Researcher: The target is an Hpt domain-containing protein from Zooshikella, with this sequence: MEHIDLAALQELQEVMEDEYNQLVETFIRDSEQRIAAMDEALAEHDAEQMRELAHSLKGSCLNMFITPLAHLAREIENLARERQLEPISPLILGLQQEFKTVSRLLKETLTD

The starting antibody Fv, numbered sequentially along each chain, is: VH: EVQLVESGGGLVQPGGSLRLSCAASGFSIRFSPTHWVRQAPGKGLEWVAATQVIRGTTTYADSVKGRFTISADTSKNTAYLQMNSLRAEDTAVYYCARGVIVSPYLFTYWGQGTLVTVSS VL: DIQMTQSPSSLSASVGDRVTITCRASQSIFSYLAWYQQKPGKAPKLLIYSASTLQSGVPSRFSGSRSGTDFTLTISSLQPEDFATYYCQQYFELATFGQGTKVEIK

Here is the predicted structure of the unmutated complex.
Amino acid sequence: MEHIDLAALQELQEVMEDEYNQLVETFIRDSEQRIAAMDEALAEHDAEQMRELAHSLKGSCLNMFITPLAHLAREIENLARERQLEPISPLILGLQQEFKTVSRLLKETLTD
Amino acid sequence: EVQLVESGGGLVQPGGSLRLSCAASGFSIRFSPTHWVRQAPGKGLEWVAATQVIRGTTTYADSVKGRFTISADTSKNTAYLQMNSLRAEDTAVYYCARGVIVSPYLFTYWGQGTLVTVSS
Amino acid sequence: DIQMTQSPSSLSASVGDRVTITCRASQSIFSYLAWYQQKPGKAPKLLIYSASTLQSGVPSRFSGSRSGTDFTLTISSLQPEDFATYYCQQYFELATFGQGTKVEIK
């Protein structure tokens, strides 16, 4: 149910001060690029590239306290590590849906 | 303002040990990844080690694994590099660098460095 | 391991010149490429990240671009303060630097 640990994110926001909005914008932009690249890696049957993309997205999500999205990325990473690409396609769809929700929620935390 | 101040460099014999410190201010090492990057005299940059306190992880370059240990004391907002079994090729200026939370290996701020010389 | 091949290793240029430095990654790193400037005796300074995004406070004469695994740093009109060594660095998986490009006054 909790897409983002908002209490932890609020602590991060307080520590980051003026840098917080740029941090959120960077996360959204970079995550969009990683997810788009996952579609390409899947189409090319490139398991190592898929693993690296998923690992990177998982790390960014954990650092922003976005645990459900991080767990989806970890599932993709684990399957890619074992070169099992077929089950990844439906997980990417779930990842995209969760990312839309996370992006909307993060944008609501932005300050003037 | 963000600052990183390295200390603890010096002259040491091969096989010796040194401990470097990186005192951070203007940001929290609890949240921001912290790194050591070194540069041998007249040479390029080489990443050495990272700590990501939030994730509970430390990561090392192959050239230093088993000899160097990065650690953090969040109450002092200070990172450390314990260097053991030092070799001549470890001679370098050691920089502390701040990573970006969502891209941990992008180095946005650097300290001024501390020189480590490993020589008989 | 991701290797970064930077060229040239050095170049000489005059104030006002257009300078181009290139960097090639050994595999796709998408746009996770940074450029740093380092002056003698000083720490590196971040110029560009995400291949083409200028860090705050960096003059607009600096620009970066990407074509596949090839990355370019351009200085459109070289200034006296731009004589330095420049490094590319991938940050997609760990950190790997190019060997550096020394820009010297002609």

Modeller: All structures and binding effects here are computed, not measured.

Researcher: The first candidate has isoleucine in place of VH Arg30 and asparagine in place of VH Phe31. In CDR-H1, the arginine salt-bridges target Glu11, and the ring lies against target Glu11, Leu12, Val15 and Phe65. True or false: predicted binding weakens.

Modeller: True. No reliable pose emerges. Giving up both a charge pair and hydrophobic contact may be responsible.

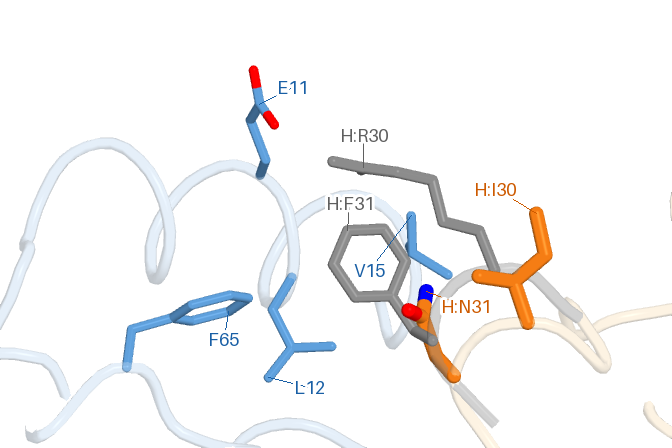
Isoleucine and asparagine in place of VH Arg30 and Phe31, near target Glu11, Leu12, Val15 and Phe65 (old side chains gray, new orange, target blue). Dashes in these pictures mark polar contacts in a single prediction; a bond that most other predictions lack is treated as absent in the text.

Researcher: Describe the predicted affinity with glutamate in place of VH Arg30 and tryptophan in place of VL Phe30, which contacts target Ala37, Gln49 and Leu53 from CDR-L1.

Modeller: It falls, and the pose is uncertain. Glutamate could repel target Glu11, or tryptophan could be too bulky.

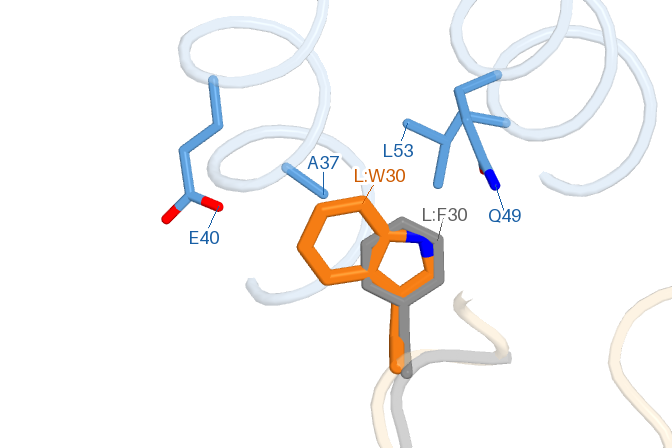
Tryptophan in place of VL Phe30, near target Ala37, Gln49 and Leu53.

Researcher: Suppose we put only arginine in place of VL Phe30. Is that an upgrade?

Modeller: No, a predicted downgrade, without a dependable pose. A charge probably suits target Ala37 and Leu53 poorly.

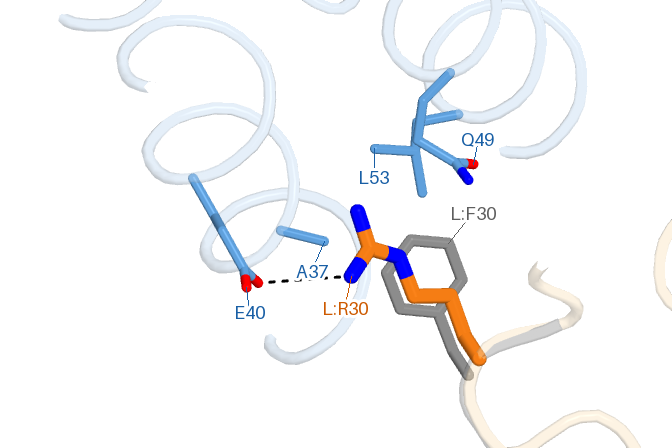
Arginine in place of VL Phe30, near target Ala37, Gln49 and Leu53.

Researcher: I might order threonine in place of VH Ser28, which grazes target Val15, with tryptophan in place of VL Phe92, which meets target Glu52 and Leu53 from CDR-L3. Better or worse?

Modeller: Worse, by prediction. The pose is too uncertain to show why.

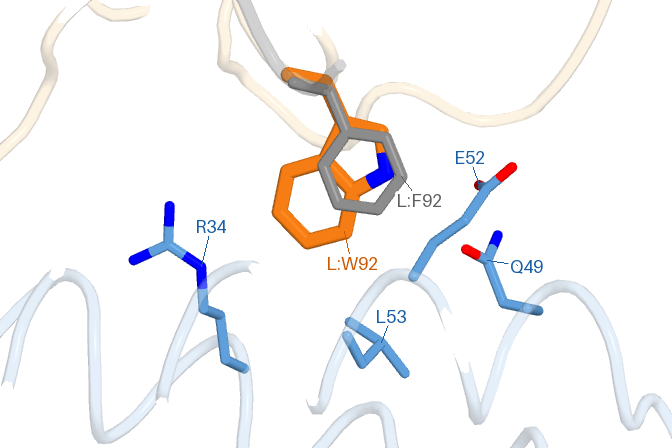
Tryptophan in place of VL Phe92, near target Glu52 and Leu53.

Researcher: Do we lose affinity with glycine in place of VH Ser28 and arginine in place of VH Pro104, which brushes target Asn63 from CDR-H3?

Modeller: Yes, predicted affinity falls, with no trustworthy pose. Both substitutions could loosen their loops.

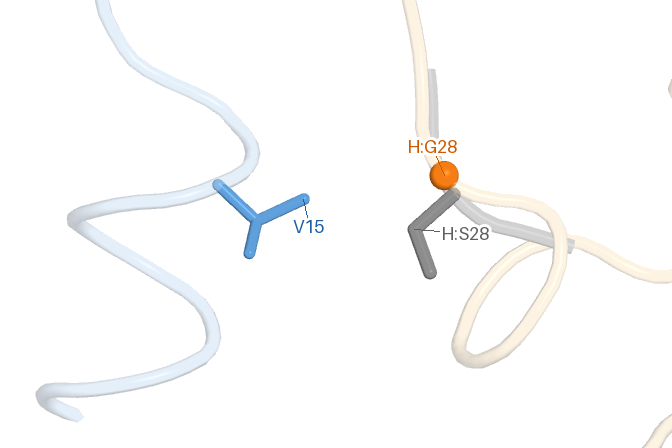
Glycine in place of VH Ser28, overlaid on the earlier pose near target Val15.

Researcher: Take histidine in place of VH Phe31, tyrosine in place of VL Phe92 and aspartate in place of VL Tyr32, which lies against and hydrogen-bonds to target Asp30 and Arg34. How does that compare?

Modeller: It is predicted to bind worse, again without a settled pose, so we keep the starting design. All three substitutions add polarity, possibly at the expense of packing.

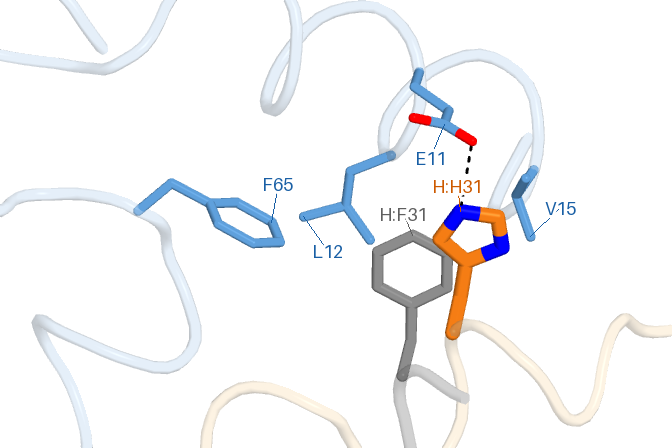
Histidine in place of VH Phe31, near target Leu12, Val15 and Phe65.

Researcher: Next come glutamine in place of VH Arg55, which rests on target Asn63 from CDR-H2, and isoleucine in place of VL Phe30. True or false: predicted binding weakens.

Modeller: False; it improves greatly, making this the best design so far. Glutamine hydrogen-bonds to target Asn63 and the Gly59 backbone and contacts Leu62. Isoleucine touches the target only lightly, while VL Phe92 gains target Gln49 and VL Glu93 gains target Glu52. The hydrogen bonds plausibly help, but neither substitution appears alone.

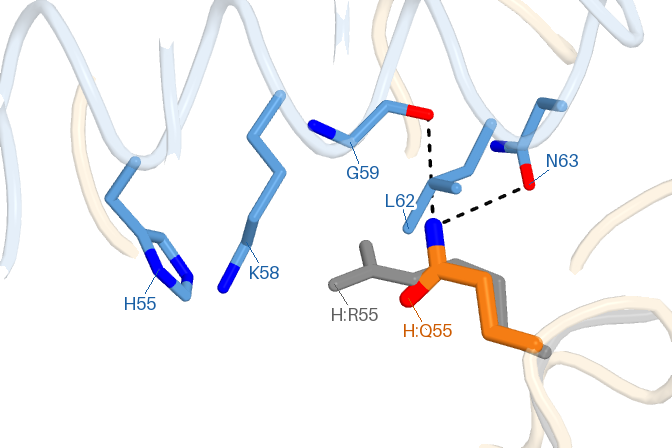
Glutamine in place of VH Arg55, near target Gly59, Leu62 and Asn63.

Researcher: In CDR-H3, VH Val102 nestles against target Leu23, Thr26, Phe27 and Met64, with a backbone hydrogen bond to Ser60. What does tryptophan in its place do to predicted affinity?

Modeller: It drops sharply. Tryptophan reaches target Asp30 but loses Met64 and the Ser60 bond, and neighbouring VH Ser103 loses its bond to target Asp30. The large ring probably displaces the loop.

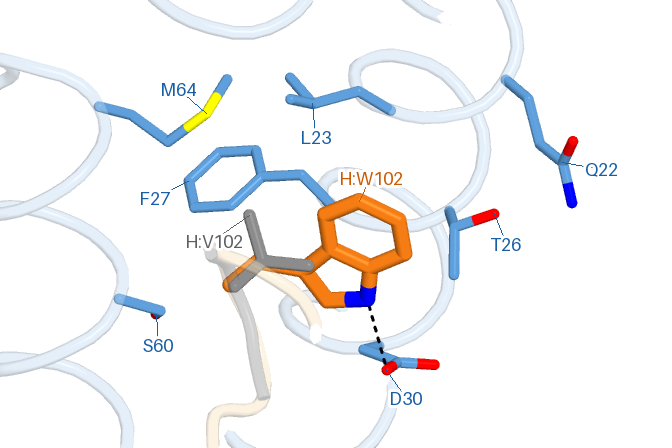
Tryptophan in place of VH Val102, near target Leu23, Thr26, Phe27 and Asp30.

Researcher: Would it be an upgrade to put histidine in place of VH Arg30, target Glu11's partner, and lysine in place of VL Phe92, now against target Gln49, Glu52 and Leu53?

Modeller: No, a large predicted downgrade, with no reliable pose. Mostly neutral histidine would struggle to keep the salt bridge, and lysine lacks the ring's packing surface.

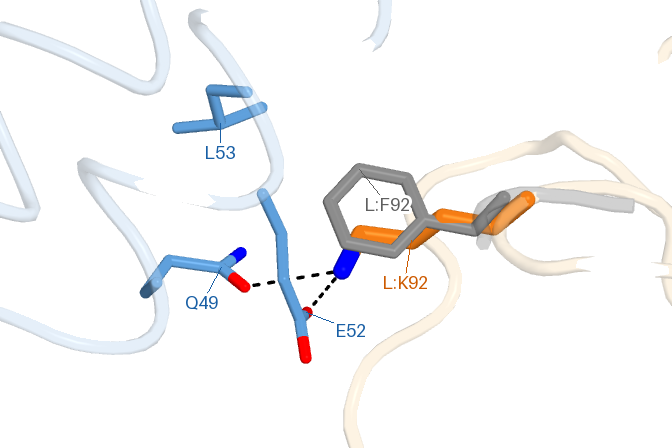
Lysine in place of VL Phe92, near target Gln49, Glu52 and Leu53.

Researcher: I'm considering phenylalanine in place of VL Tyr32, the hydrogen-bonding partner of target Asp30 and Arg34. Better or worse?

Modeller: Much better in the prediction, so we keep it. The ring still lies against both residues without those bonds, and VL Tyr49 regains a hydrogen bond to target Gln22. Perhaps the hydroxyl costs more to strip of water than its bonds repay.

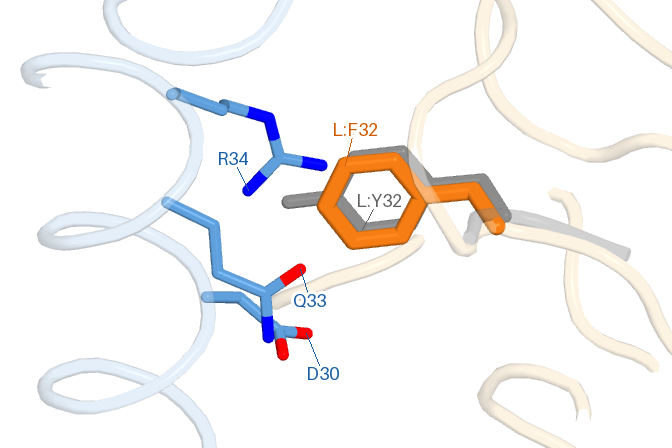
Phenylalanine in place of VL Tyr32, near target Asp30 and Arg34.

Researcher: Do we lose affinity with valine in place of VH Ile54, which touches target Phe65 from CDR-H2?

Modeller: No, predicted affinity holds, though without a gain isoleucine stays. Valine makes the same contact, so the extra carbon seems dispensable.

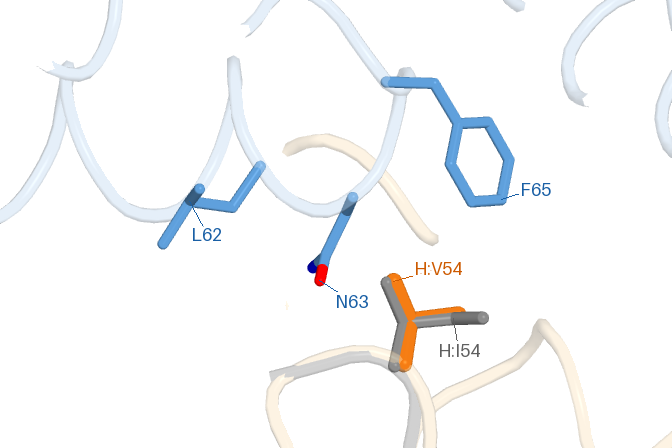
Valine in place of VH Ile54, near target Phe65.

Researcher: How does leucine in place of VH Phe31, on the target patch around Leu12, compare with the best design so far?

Modeller: It is predicted to bind far worse. Leucine keeps target Leu12 and Val15 but misses Glu11 and Phe65, suggesting that spanning the patch takes a broad ring.

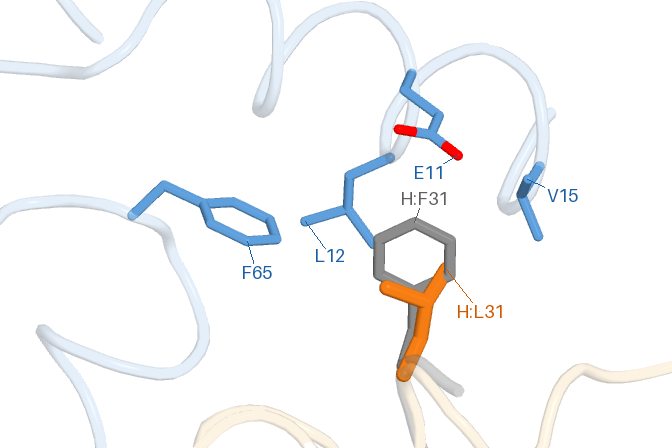
Leucine in place of VH Phe31, near target Glu11, Leu12, Val15 and Phe65.

Researcher: Consider isoleucine in place of VH Val102, leucine in place of VL Phe32 and glutamine in place of VL Glu93, which contacts target Glu52. True or false: predicted binding weakens.

Modeller: True, and greatly. Isoleucine preserves valine's contacts, but leucine only skims target Asp30 and Arg34, and glutamine hardly reaches Glu52. That suggests the VL substitutions without proving it.

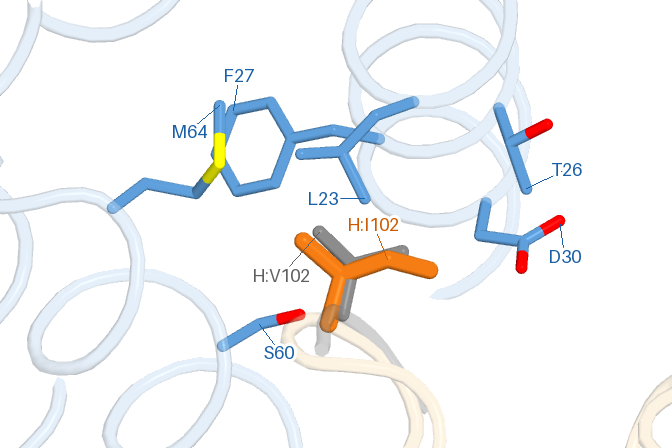
Isoleucine in place of VH Val102, near target Leu23, Thr26, Phe27 and Met64.

Researcher: Describe the predicted affinity with aspartate in place of VH Ser103, VH Thr108 and VL Ser31. The first hydrogen-bonds to target Asp30, the second has no stable contact, and the third grazes target Gln33.

Modeller: It rises, and all three carry forward. VH Asp103 salt-bridges target Arg34, VL Asp31 hydrogen-bonds to target Gln33, and VH Asp108 stays clear. The new pairings may outweigh VH Asp103's closeness to the like-charged target Asp30.

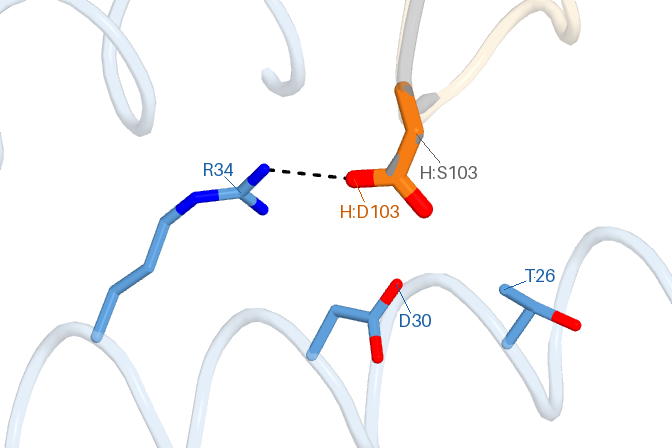
Aspartate in place of VH Ser103, near target Asp30 and Arg34.

Researcher: Suppose we put asparagine in place of VH Gln52, which hydrogen-bonds to target Asn63, and leucine in place of VL Ile30, now against target Gln33 and Ala37. An upgrade?

Modeller: More of a wash in the prediction, so neither is adopted. Both keep those contacts, probably because their chemistry is so similar.

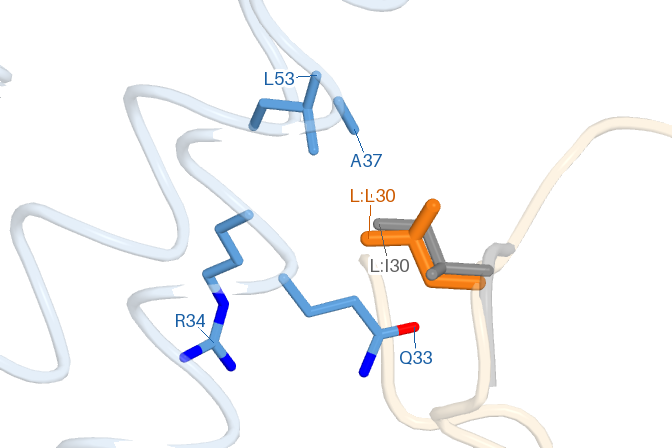
Leucine in place of VL Ile30, near target Gln33 and Ala37.

Researcher: Should I order glycine in place of VH Val100, which has no lasting target contact, with asparagine in place of VL Asp31, bonded to target Gln33?

Modeller: Predicted binding improves, so both stay. Asparagine keeps the bond. VH Ile101 gains target Met64 as VH Val102 releases it and Leu23, and VL Phe92 adds a backbone hydrogen bond to target Ser56. Glycine may let CDR-H3 resettle, though the credit cannot be divided.

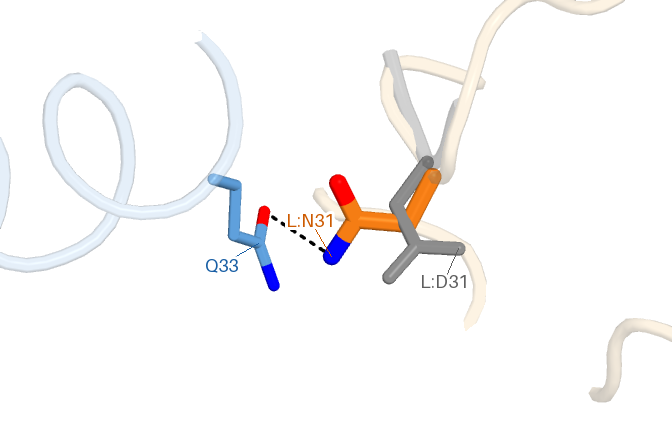
Asparagine in place of VL Asp31, near target Gln33.

Researcher: Do we lose affinity with tyrosine back in place of VL Phe32, against target Asp30 and Arg34?

Modeller: Yes, predicted affinity falls. Tyrosine hydrogen-bonds to target Gln33 and Arg34 but stops packing against Asp30, and VL Ile30 loses target Ala37. Again, the hydroxyl seems to cost more than it earns.

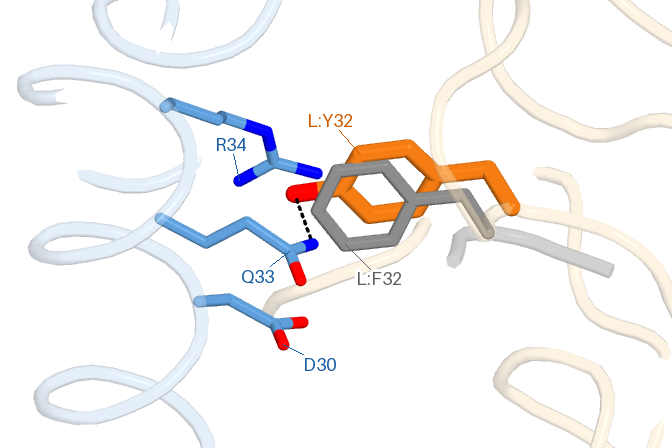
Tyrosine in place of VL Phe32, near target Asp30, Gln33 and Arg34.

Researcher: Take glycine in place of VH Arg98, tyrosine in place of VH Ile101 and aspartate in place of VL Glu93. Arginine salt-bridges target Glu19, glutamate touches target Glu52, and isoleucine contacts target Met16, Leu23, Asn63 and Met64. How does that compare?

Modeller: It is predicted to bind far worse. The salt bridge vanishes, tyrosine trades packing on target Asn63 and Met64 for Leu12, and aspartate sits near the like-charged target Glu52. Any of these could contribute.

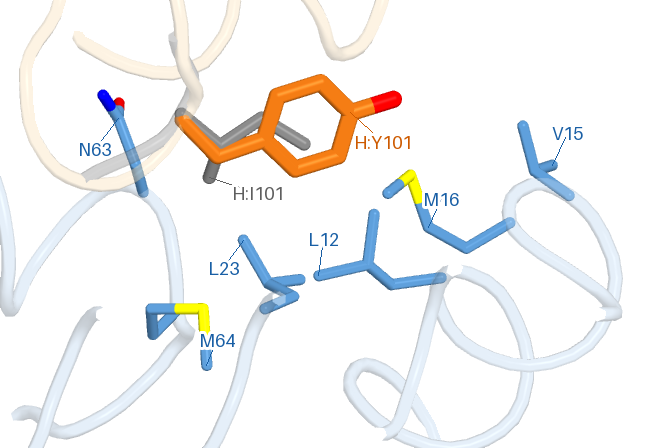
Tyrosine in place of VH Ile101, near target Leu12, Met16, Leu23 and Asn63.

Researcher: Which design is best overall?

Modeller: The one that adds VH Gln55, Gly100, Asp103 and Asp108 and VL Ile30, Asn31 and Phe32. It has a confidently modelled interface and is predicted to bind far better than the start: VH: EVQLVESGGGLVQPGGSLRLSCAASGFSIRFSPTHWVRQAPGKGLEWVAATQVIQGTTTYADSVKGRFTISADTSKNTAYLQMNSLRAEDTAVYYCARGGIVDPYLFDYWGQGTLVTVSS VL: DIQMTQSPSSLSASVGDRVTITCRASQSIINFLAWYQQKPGKAPKLLIYSASTLQSGVPSRFSGSRSGTDFTLTISSLQPEDFATYYCQQYFELATFGQGTKVEIK

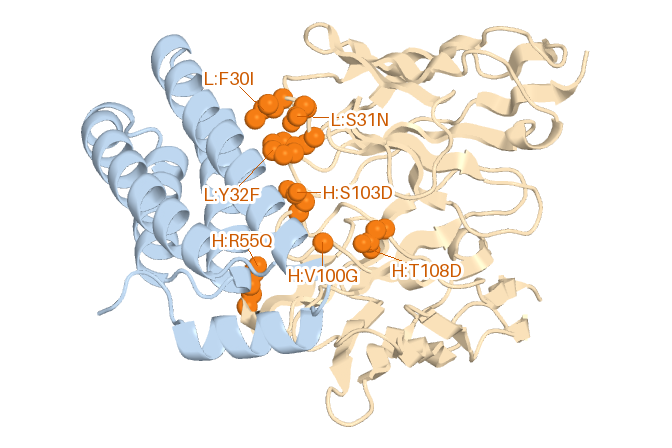
The final complex, with the target pale blue, the binder pale orange and changed side chains as orange spheres.

Researcher: What does this target want from a binder?

Modeller: The predictions favor hydrophobic side chains of fitting size on its helices. Single substitutions support phenylalanine at VH 31 over target Leu12, Val15 and Phe65, compact valine at VH 102 against target Thr26 and Phe27, and phenylalanine at VL 32 against target Asp30 and Arg34. Isoleucine or valine serves at VH 54.

Combined substitutions give weaker support for VH Ile101, VL Phe92 and an aliphatic residue at VL 30. They also favor amides at VH 52 and 55 for target Asn63 and at VL 31 for target Gln33, with salt bridges from VH Arg30, Arg98 and Asp103 to target Glu11, Glu19 and Arg34, respectively.

The predictions argue against tryptophan at VH 102, leucine at VH 31, arginine at VL 30 and tyrosine at VL 32, despite its extra hydrogen bonds.